The target is a FeoA family protein from Tolypothrichaceae.

Target sequence: MFILLRKGEQGIVTLCNNQDEIILKKLISMEVVPGTIIILEEKLPSFVIKVGNRRWQIDKEVACTIYVRVANSG

Starting nanobody (VHH), numbered sequentially along the chain: QVQLVESGGGLVQAGGSLRLSCAASGNILKFNIRGWYRQTPGSQRELVATIARVDPDYAGNTNYVDSVKGRFTISGDNAKNTVYLQMSSLKPEDTAVYYCNLRLVDLRTFTVSDYWGQGTQVTVSS

Folding the sequences together gives this model.
């Protein structure tokens, strides 16, 4: 799970575990989709993620839907 | 299957402008993420500009690499099934092969299909 990363760590999105279409559309609008690199920049007071050159503040419910694998491993 | 054909590349002097076009063989409305990437020999393909949209009537969110902000603009024309990259104030560092990318996200499985063009060369002379 993405939220298990430490502050400053990154991953490549593998899937998002959610059935809520609103959350899925929000993830797509931020380009948080399979194959995208995302960085966990802050956990407190809220989750801040970096996707490309954009930063997004997301709540824990959205953050908990994101699954990643280790970036740059072959 | 969708085929993508880039055009509008070429040789231009520094400070000049080019408009790249990416014509798709099919309807582009379903593609949630559309973008332009570039690559120089010996380097990985680099994001230049993307636009992410989830609703056909919504403009979408854009993302640019810092080196092109204020100089490049991604846009599109859904009726023509075409994505554009307007490039202004070109620099020699912008010299690369530019690739169009369309991404389809399946909302039920949350899987991504990527479609790439064969690229168009942009060369900026000093």
């Amino acid at each position: 799970m993405f939220i298990l990363l430490r502050k400053g760590e990154q991953g490549i999105v593998t899937l998002c575990n959610n059935q809520d279409e609103i959350i899925l559309k929000k993830l797509i609008s931020m380009e948080v989709v399979p194959g995208t690199i995302i960085i966990l920049e802050e956990k407190l007071p809220s989750f801040v993620i970096k996707v490309g050159n954009r930063r997004w503040q997301i709540d824990k419910e959205v953050a908990c839907t994101i699954y990643v694998r280790v970036a740059n491993s072959g | 299957q969708v085929q993508l054909v880039e055009s509008g590349g070429g040789l231009v002097q520094a400070g000049g402008s080019l408009r790249l076009s990416c014509a798709a063989s099919g309807n582009i409305l379903k593609f949630n993420i559309r973008g332009w990437y570039r690559q120089t020999p010996g380097s990985q393909r680099e994001l230049v500009a993307t636009i992410a949209r989830v609703d056909p009537d919504y403009a979408g969110n854009t993302n640019y690499v810092d080196s092109v902000k204020g100089r490049f603009t991604i846009s599109g024309d859904n009726a023509k099934n075409t994505v554009y990259l307007q490039m202004s104030s070109l620099k020699p560092e912008d010299t690369a092969v530019y690739y169009c990318n369309l991404r389809l996200v399946d909302l039920r499985t949350f899987t991504v299909s990527d479609y790439w063009g064969q690229g168009t060369q942009v060369t900026v002379s000093s």

All structures and binding outcomes here are computer predictions, not measurements.

Trial 1 makes two substitutions in the binder's CDR3, V105Y and V112S. Val105 lies against target Ile28 and Val33, and Val112 against target Val33 and Pro34. The result is a large predicted loss, so the starting design remains the template, the best design so far. The variant cannot be placed reliably on the target. Tyrosine may be too bulky for this nonpolar patch and serine too polar, but their effects cannot be separated.

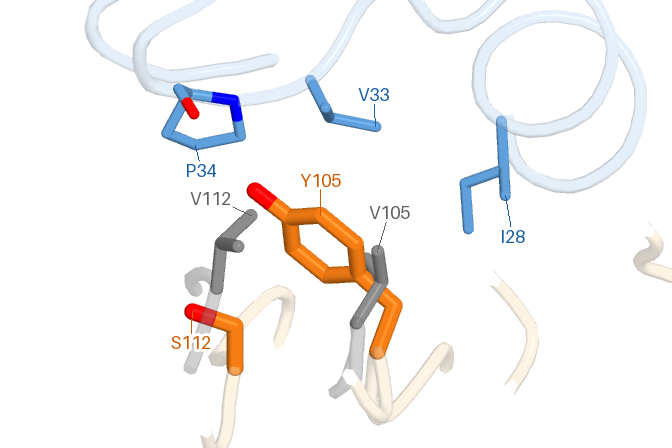
V105Y and V112S near target Ile28, Val33 and Pro34, with old side chains in gray, new ones in orange and target residues in blue. Each close-up shows one of several predicted models, with close polar atoms joined by dashes; the text goes by what most predictions agree on, which may be fewer bonds.

Trial 2 combines A52Y in CDR2 with F110L in CDR3. Ala52 touches target Ser29, while Phe110 rests in a hydrophobic site formed by target Leu15, Cys16, Leu24, Leu27, Ile28, Val33 and Pro34. The variant scores far below the template and is dropped. Its binding geometry is uncertain, though tyrosine could crowd the target helix at Ser29, and leucine offers less surface than the ring it replaces.

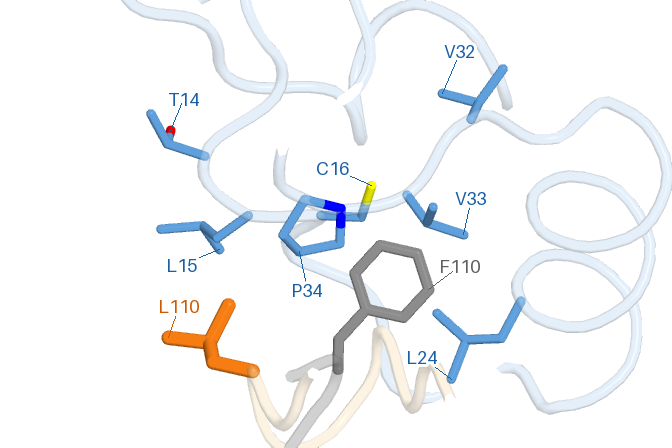
F110L laid onto the template's pose, among target residues including Leu15, Cys16, Leu24 and Pro34.

Trial 3 tests R103V and V105I in CDR3. Arg103 only grazes target Val33 and Thr36, and Val105 meets target Ile28 and Val33. Predicted binding is greatly reduced, and neither substitution is kept. No dependable complex emerges. The arginine may matter more than its light contacts suggest, or position 105 may lack room for anything larger than valine.

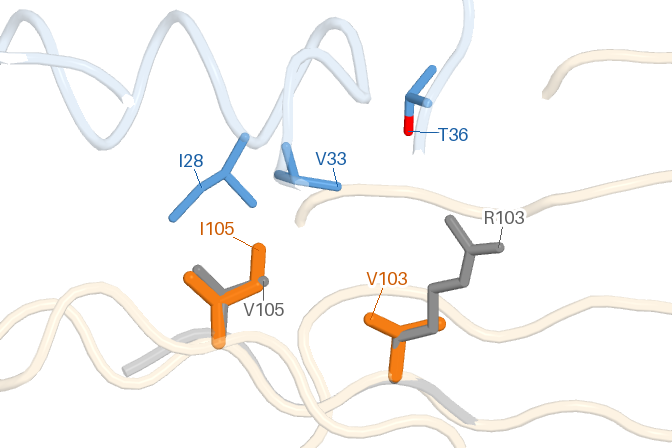
R103V and V105I overlaid on the template's pose, with target Ile28, Val33 and Thr36.

Trial 4 pairs L107I with F110L. In CDR3, Leu107 leans on target Ile28, at the edge of the site that holds Phe110. This design ranks lower, leaving the template as it is. The model gives no trustworthy placement from which to read new contacts. F110L is shared with trial 2, which casts suspicion on the removal of the ring.

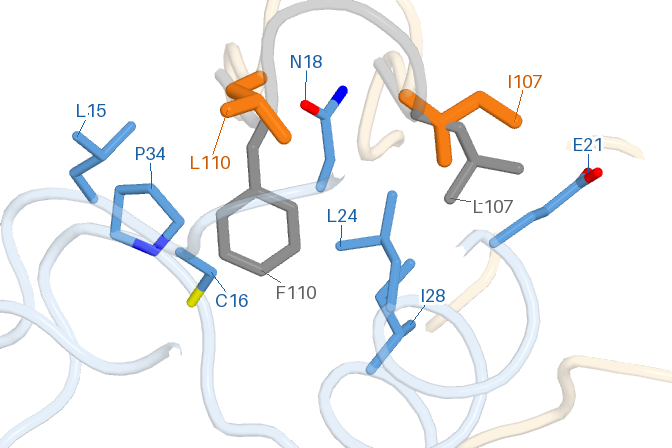
L107I and F110L beside target residues including Cys16, Glu21, Leu24 and Ile28.

Trial 5 takes L107I with P56G. Leu107 contacts target Ile28, whereas Pro56 in CDR2 has no lasting contact with the target. Predicted binding is essentially unchanged, and the template stays. Gly56 also makes no stable contact, while Ile107 lies along the target helix at Glu21, Leu24 and Lys25. Isoleucine thus seems tolerated here, which points to F110L as the cause of the loss in trial 4.

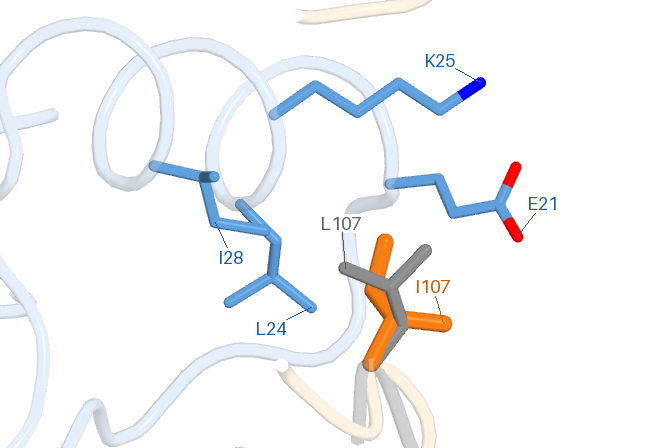
L107I with target Glu21, Leu24, Lys25 and Ile28.

Trial 6 joins V54I to F110L. Val54 in CDR2 sits against target Lys25, Ile28 and Ser29, and Phe110 occupies the hydrophobic site. By the model, the variant is much less likely to bind, and it is set aside. Its position on the target is unresolved. F110L has now lost with three different partners, suggesting that leucine cannot do the work of the aromatic ring.

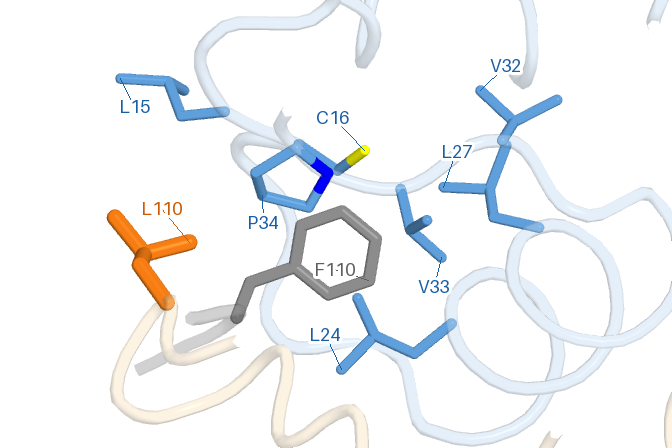
F110L surrounded by target residues including Leu15, Leu24, Leu27 and Val33.

Trial 7 introduces I28V and F110W. The binder's own Ile28, in CDR1, has no regular partner on the target, while Phe110 spans the site from target Leu15 to Pro34. The pair gives a predicted gain and becomes the template. Val28 stays out of the interface, and Trp110 touches the same residues as phenylalanine, plausibly covering them more fully with its larger ring system. Elsewhere, binder Phe31 comes against target Lys25 and Ile28, binder Arg103 forms a salt bridge with target Glu31, and binder Asn32 leaves target Ile28. Tryptophan is the likelier contributor, although it is not tested alone.

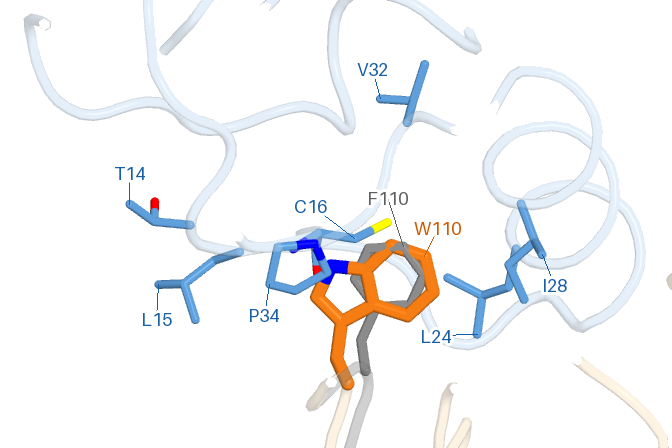
F110W among target residues including Leu15, Cys16, Leu24, Ile28 and Pro34.

Trial 8 makes F31H and P56G. Phe31 in CDR1 rests on target Lys25 and Ile28, and Pro56 lies outside the interface. The variant scores above the template, and both substitutions carry forward. His31 keeps the same partners, and Gly56 has none. Binder Asp55 now lies against target Lys25 and forms a salt bridge with it, and binder Asn63 gains a hydrogen bond to the backbone of target Val51. Glycine may free CDR2 to bring Asp55 into place, or the more polar histidine may better suit a position beside lysine.

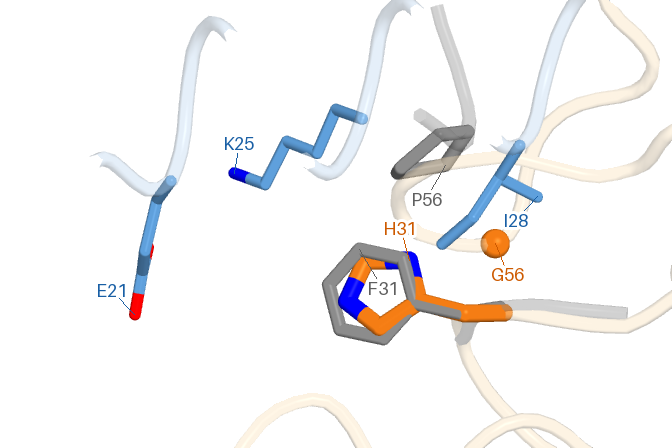
F31H and P56G, shown with target Glu21, Lys25 and Ile28.

Trial 9 tests I33T with W110I. Ile33 in CDR1 contacts target Glu31 and Val33, and Trp110 fills the hydrophobic site. The design ranks far lower and is discarded. The model finds no convincing arrangement of the two proteins. Both substitutions remove nonpolar surface, and the earlier leucine variants make the missing ring a likely part of the explanation.

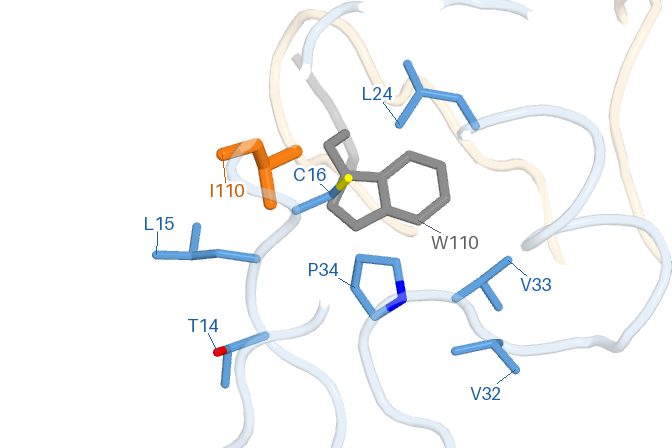
W110I laid onto the template's pose, near target residues including Leu15, Cys16, Leu24 and Val33.

Trial 10 changes CDR2 with R53Y and D55Q. Arg53 brushes target Ile28, and Asp55 holds the salt bridge to target Lys25. The variant scores about level with the template, which is retained. Tyr53 likewise only skims target Ile28, and the neutral Gln55 keeps just a faint contact with the lysine. The salt bridge may therefore add little, as is common for ion pairs exposed to water, unless the tyrosine offsets its loss.

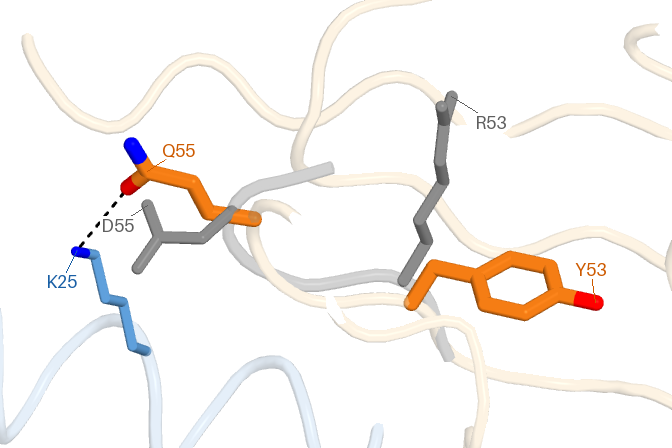
R53Y and D55Q with target Lys25.

Trial 11 combines A52V and L107I. Ala52 touches target Ser29, and in this template Leu107 runs along target Glu21, Leu24, Lys25 and Ile28. Predicted binding is improved, making this the new template. Val52 reaches target Ile28 and Glu31 as well as Ser29, while Ile107 gives up Glu21 and keeps the rest. Valine's extra methyl groups probably fill a small gap beside the helix. L107I made little difference in trial 5, which favors this reading, though that was on a different template.

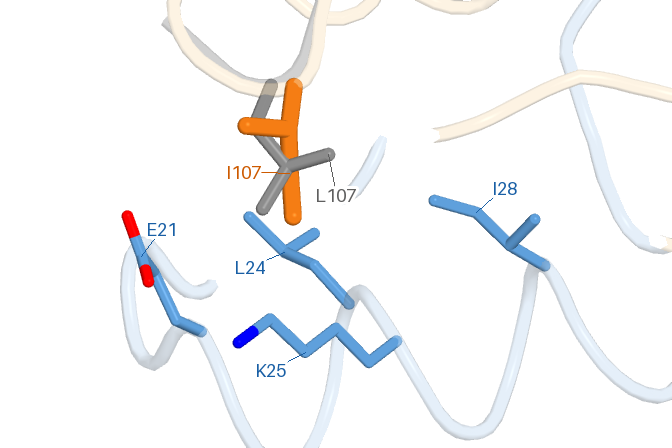
L107I alongside target Glu21, Leu24, Lys25 and Ile28.

Trial 12 makes D57T in CDR2 and L104G in CDR3. Neither Asp57 nor Leu104 consistently touches the target. There is no clear predicted gain or loss, and the template stands. The new residues also stay out of the interface, which probably explains why removing a charge and a hydrophobic side chain matters so little.

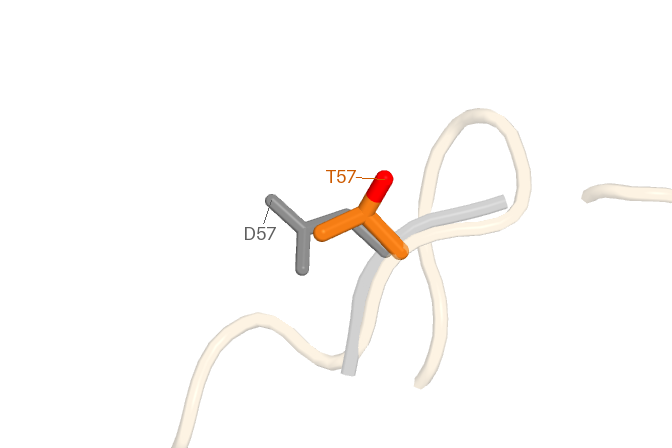
D57T, with no target residue near enough to draw.

Trial 13 pairs R34M in CDR1 with S113T in CDR3. Arg34 and Ser113 both lack a persistent target contact. The design ranks about the same and is not adopted. Met34 and Thr113 pick up no partners, so these positions seem to have little bearing on the modelled interface.

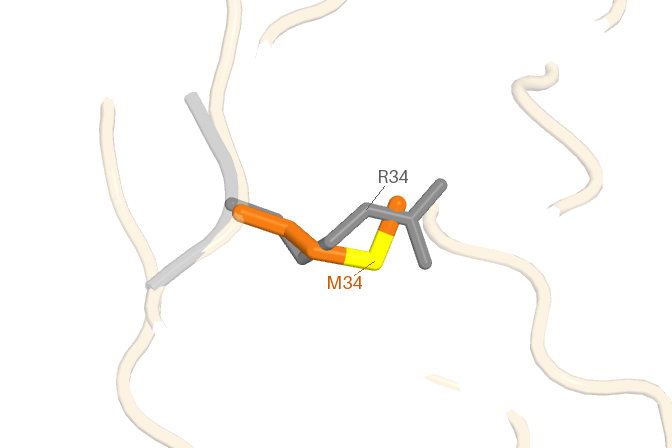
R34M, with no target residue within drawing range.

Trial 14 tests V54I and W110L. Val54 meets target Lys25, Ile28 and Ser29, and Trp110 reaches across the hydrophobic site. A large predicted loss follows, and the template is kept. Ile54 preserves valine's contacts, but Leu110 holds only target Cys16 and Leu24, losing Leu15, Leu27, Ile28, Val33 and Pro34. Hydrophobic character alone appears insufficient at position 110 when the side chain is too small to span the site.

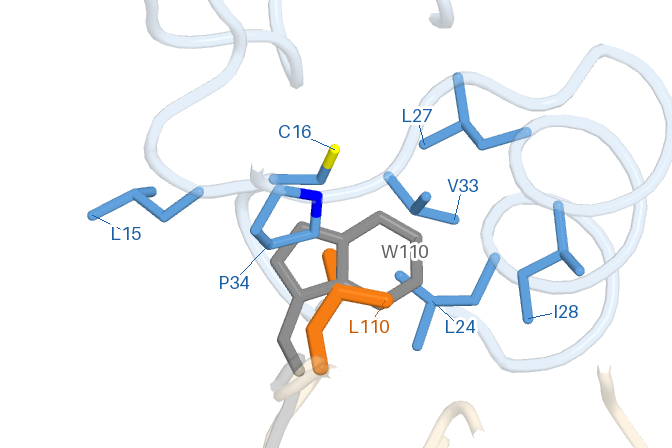
W110L with target Leu15, Cys16, Leu24, Leu27, Ile28, Val33 and Pro34.

Trial 15 introduces V52S and W110Q. Val52 sits against target Ile28, Ser29 and Glu31, and Trp110 against the nonpolar residues around target Leu24 and Val33. The variant is far less likely to bind, by the model, and goes no further. Its contacts are too uncertain to read. Both new side chains are smaller and polar, so they probably sacrifice packing, and burying glutamine's amide among hydrophobic groups would be costly.

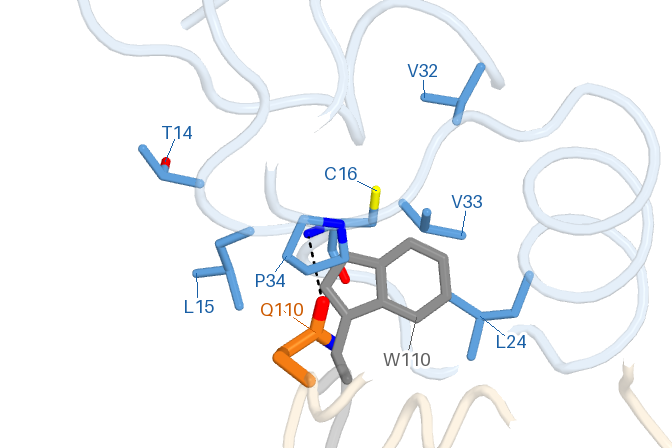
W110Q near target residues including Leu15, Cys16, Leu24, Val33 and Pro34.

Trial 16 brings together R34M and V54I. Arg34 is outside the interface, while Val54 lies on target Lys25, Ile28 and Ser29. Predicted binding stays much the same, and the template is unaltered. Met34 has no stable contact, and Ile54 keeps target Lys25 and Ile28 but not Ser29. Binder Asp55 also loses its packing against target Lys25, and binder Asn63 its hydrogen bond to target Val51. Since V54I appears tolerated, the large losses in trials 6 and 14 most likely come from leucine at position 110.

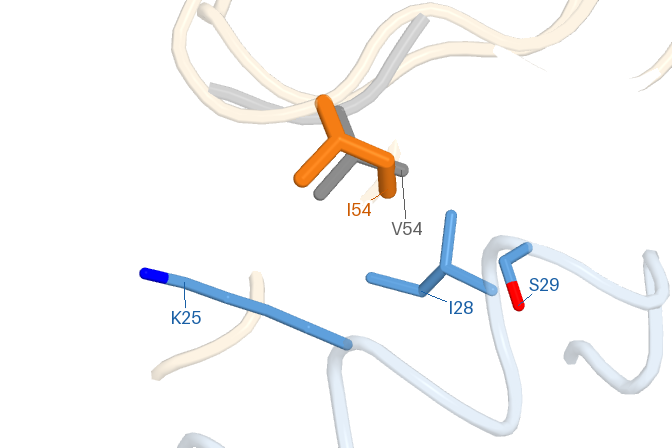
V54I beside target Lys25, Ile28 and Ser29.

Trial 17 makes V52Q and W110Y. Val52 contacts target Ile28, Ser29 and Glu31, and Trp110 covers the hydrophobic site. The variant scores below the template and is not kept. Gln52 still touches target Ser29 and Glu31 and adds a hydrogen bond to the latter, but loses Ile28. Tyr110 forms a hydrogen bond to the backbone of target Val32, while its packing shrinks to Cys16, Leu24 and Pro34. The new polar bonds apparently do not repay the lost nonpolar contact, though each substitution's share is unknown.

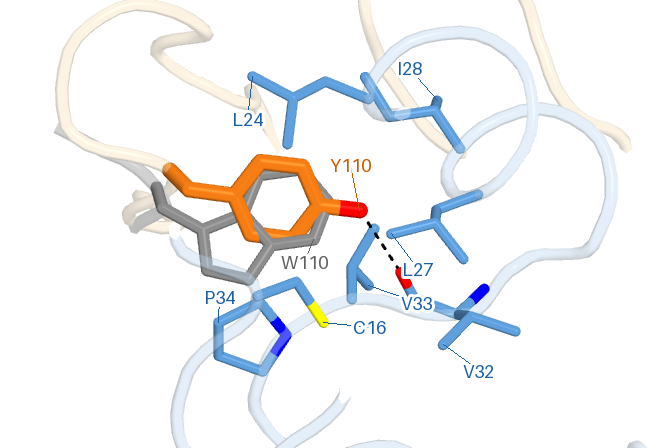
W110Y among target residues including Cys16, Leu24, Val32 and Pro34.

The best design overall is the template from trial 11, carrying I28V, F31H, A52V, P56G, L107I and F110W. It ranks far higher than the starting nanobody, and its interface is predicted with moderate confidence.

Final sequence: QVQLVESGGGLVQAGGSLRLSCAASGNVLKHNIRGWYRQTPGSQRELVATIVRVDGDYAGNTNYVDSVKGRFTISGDNAKNTVYLQMSSLKPEDTAVYYCNLRLVDIRTWTVSDYWGQGTQVTVSS

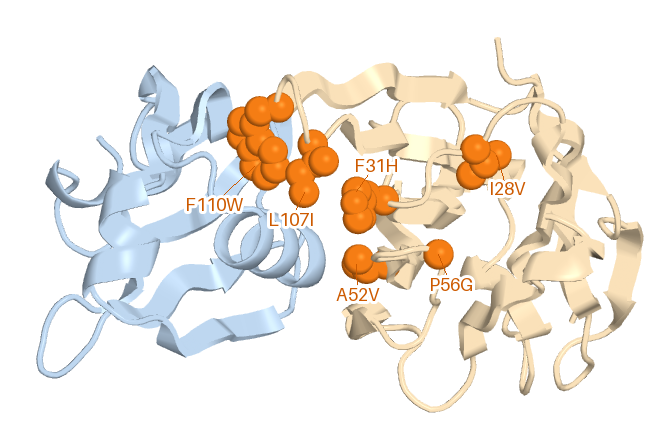
The whole final complex, with the target in pale blue, the binder in pale orange and side chains that differ from the start as orange spheres.

Against this target, the predictions most clearly favor a large aromatic residue at binder position 110, spanning target Leu15, Cys16, Leu24, Leu27, Ile28, Val33 and Pro34. Designs with tryptophan do best, and every variant with leucine, isoleucine, glutamine or tyrosine there ranks below its template, always alongside a second substitution. Around this anchor, the favored side chains are compact and nonpolar: valine at 52, valine or isoleucine at 54, and isoleucine or leucine at 107, which join His31 along the target helix. Binder Ile33, Val105 and Val112 cover target Val33.

Polar contacts complete the modelled interface. Binder Thr50 and Arg103 engage target Glu31, and framework residues Asn61 to Tyr64 and Asp66 form hydrogen bonds to target Ser29, Val51, Asn53 and Arg54, although none of these is tested on its own. The salt bridge from binder Asp55 appears dispensable, and the substitutions tried at binder positions 34, 53, 57, 104 and 113 make little difference. The predictions argue against shrinking the anchor or trading nonpolar packing for hydrogen bonds and, more tentatively, against bulky or polar residues at 52 and replacements for Ile33, Arg103, Val105 or Val112.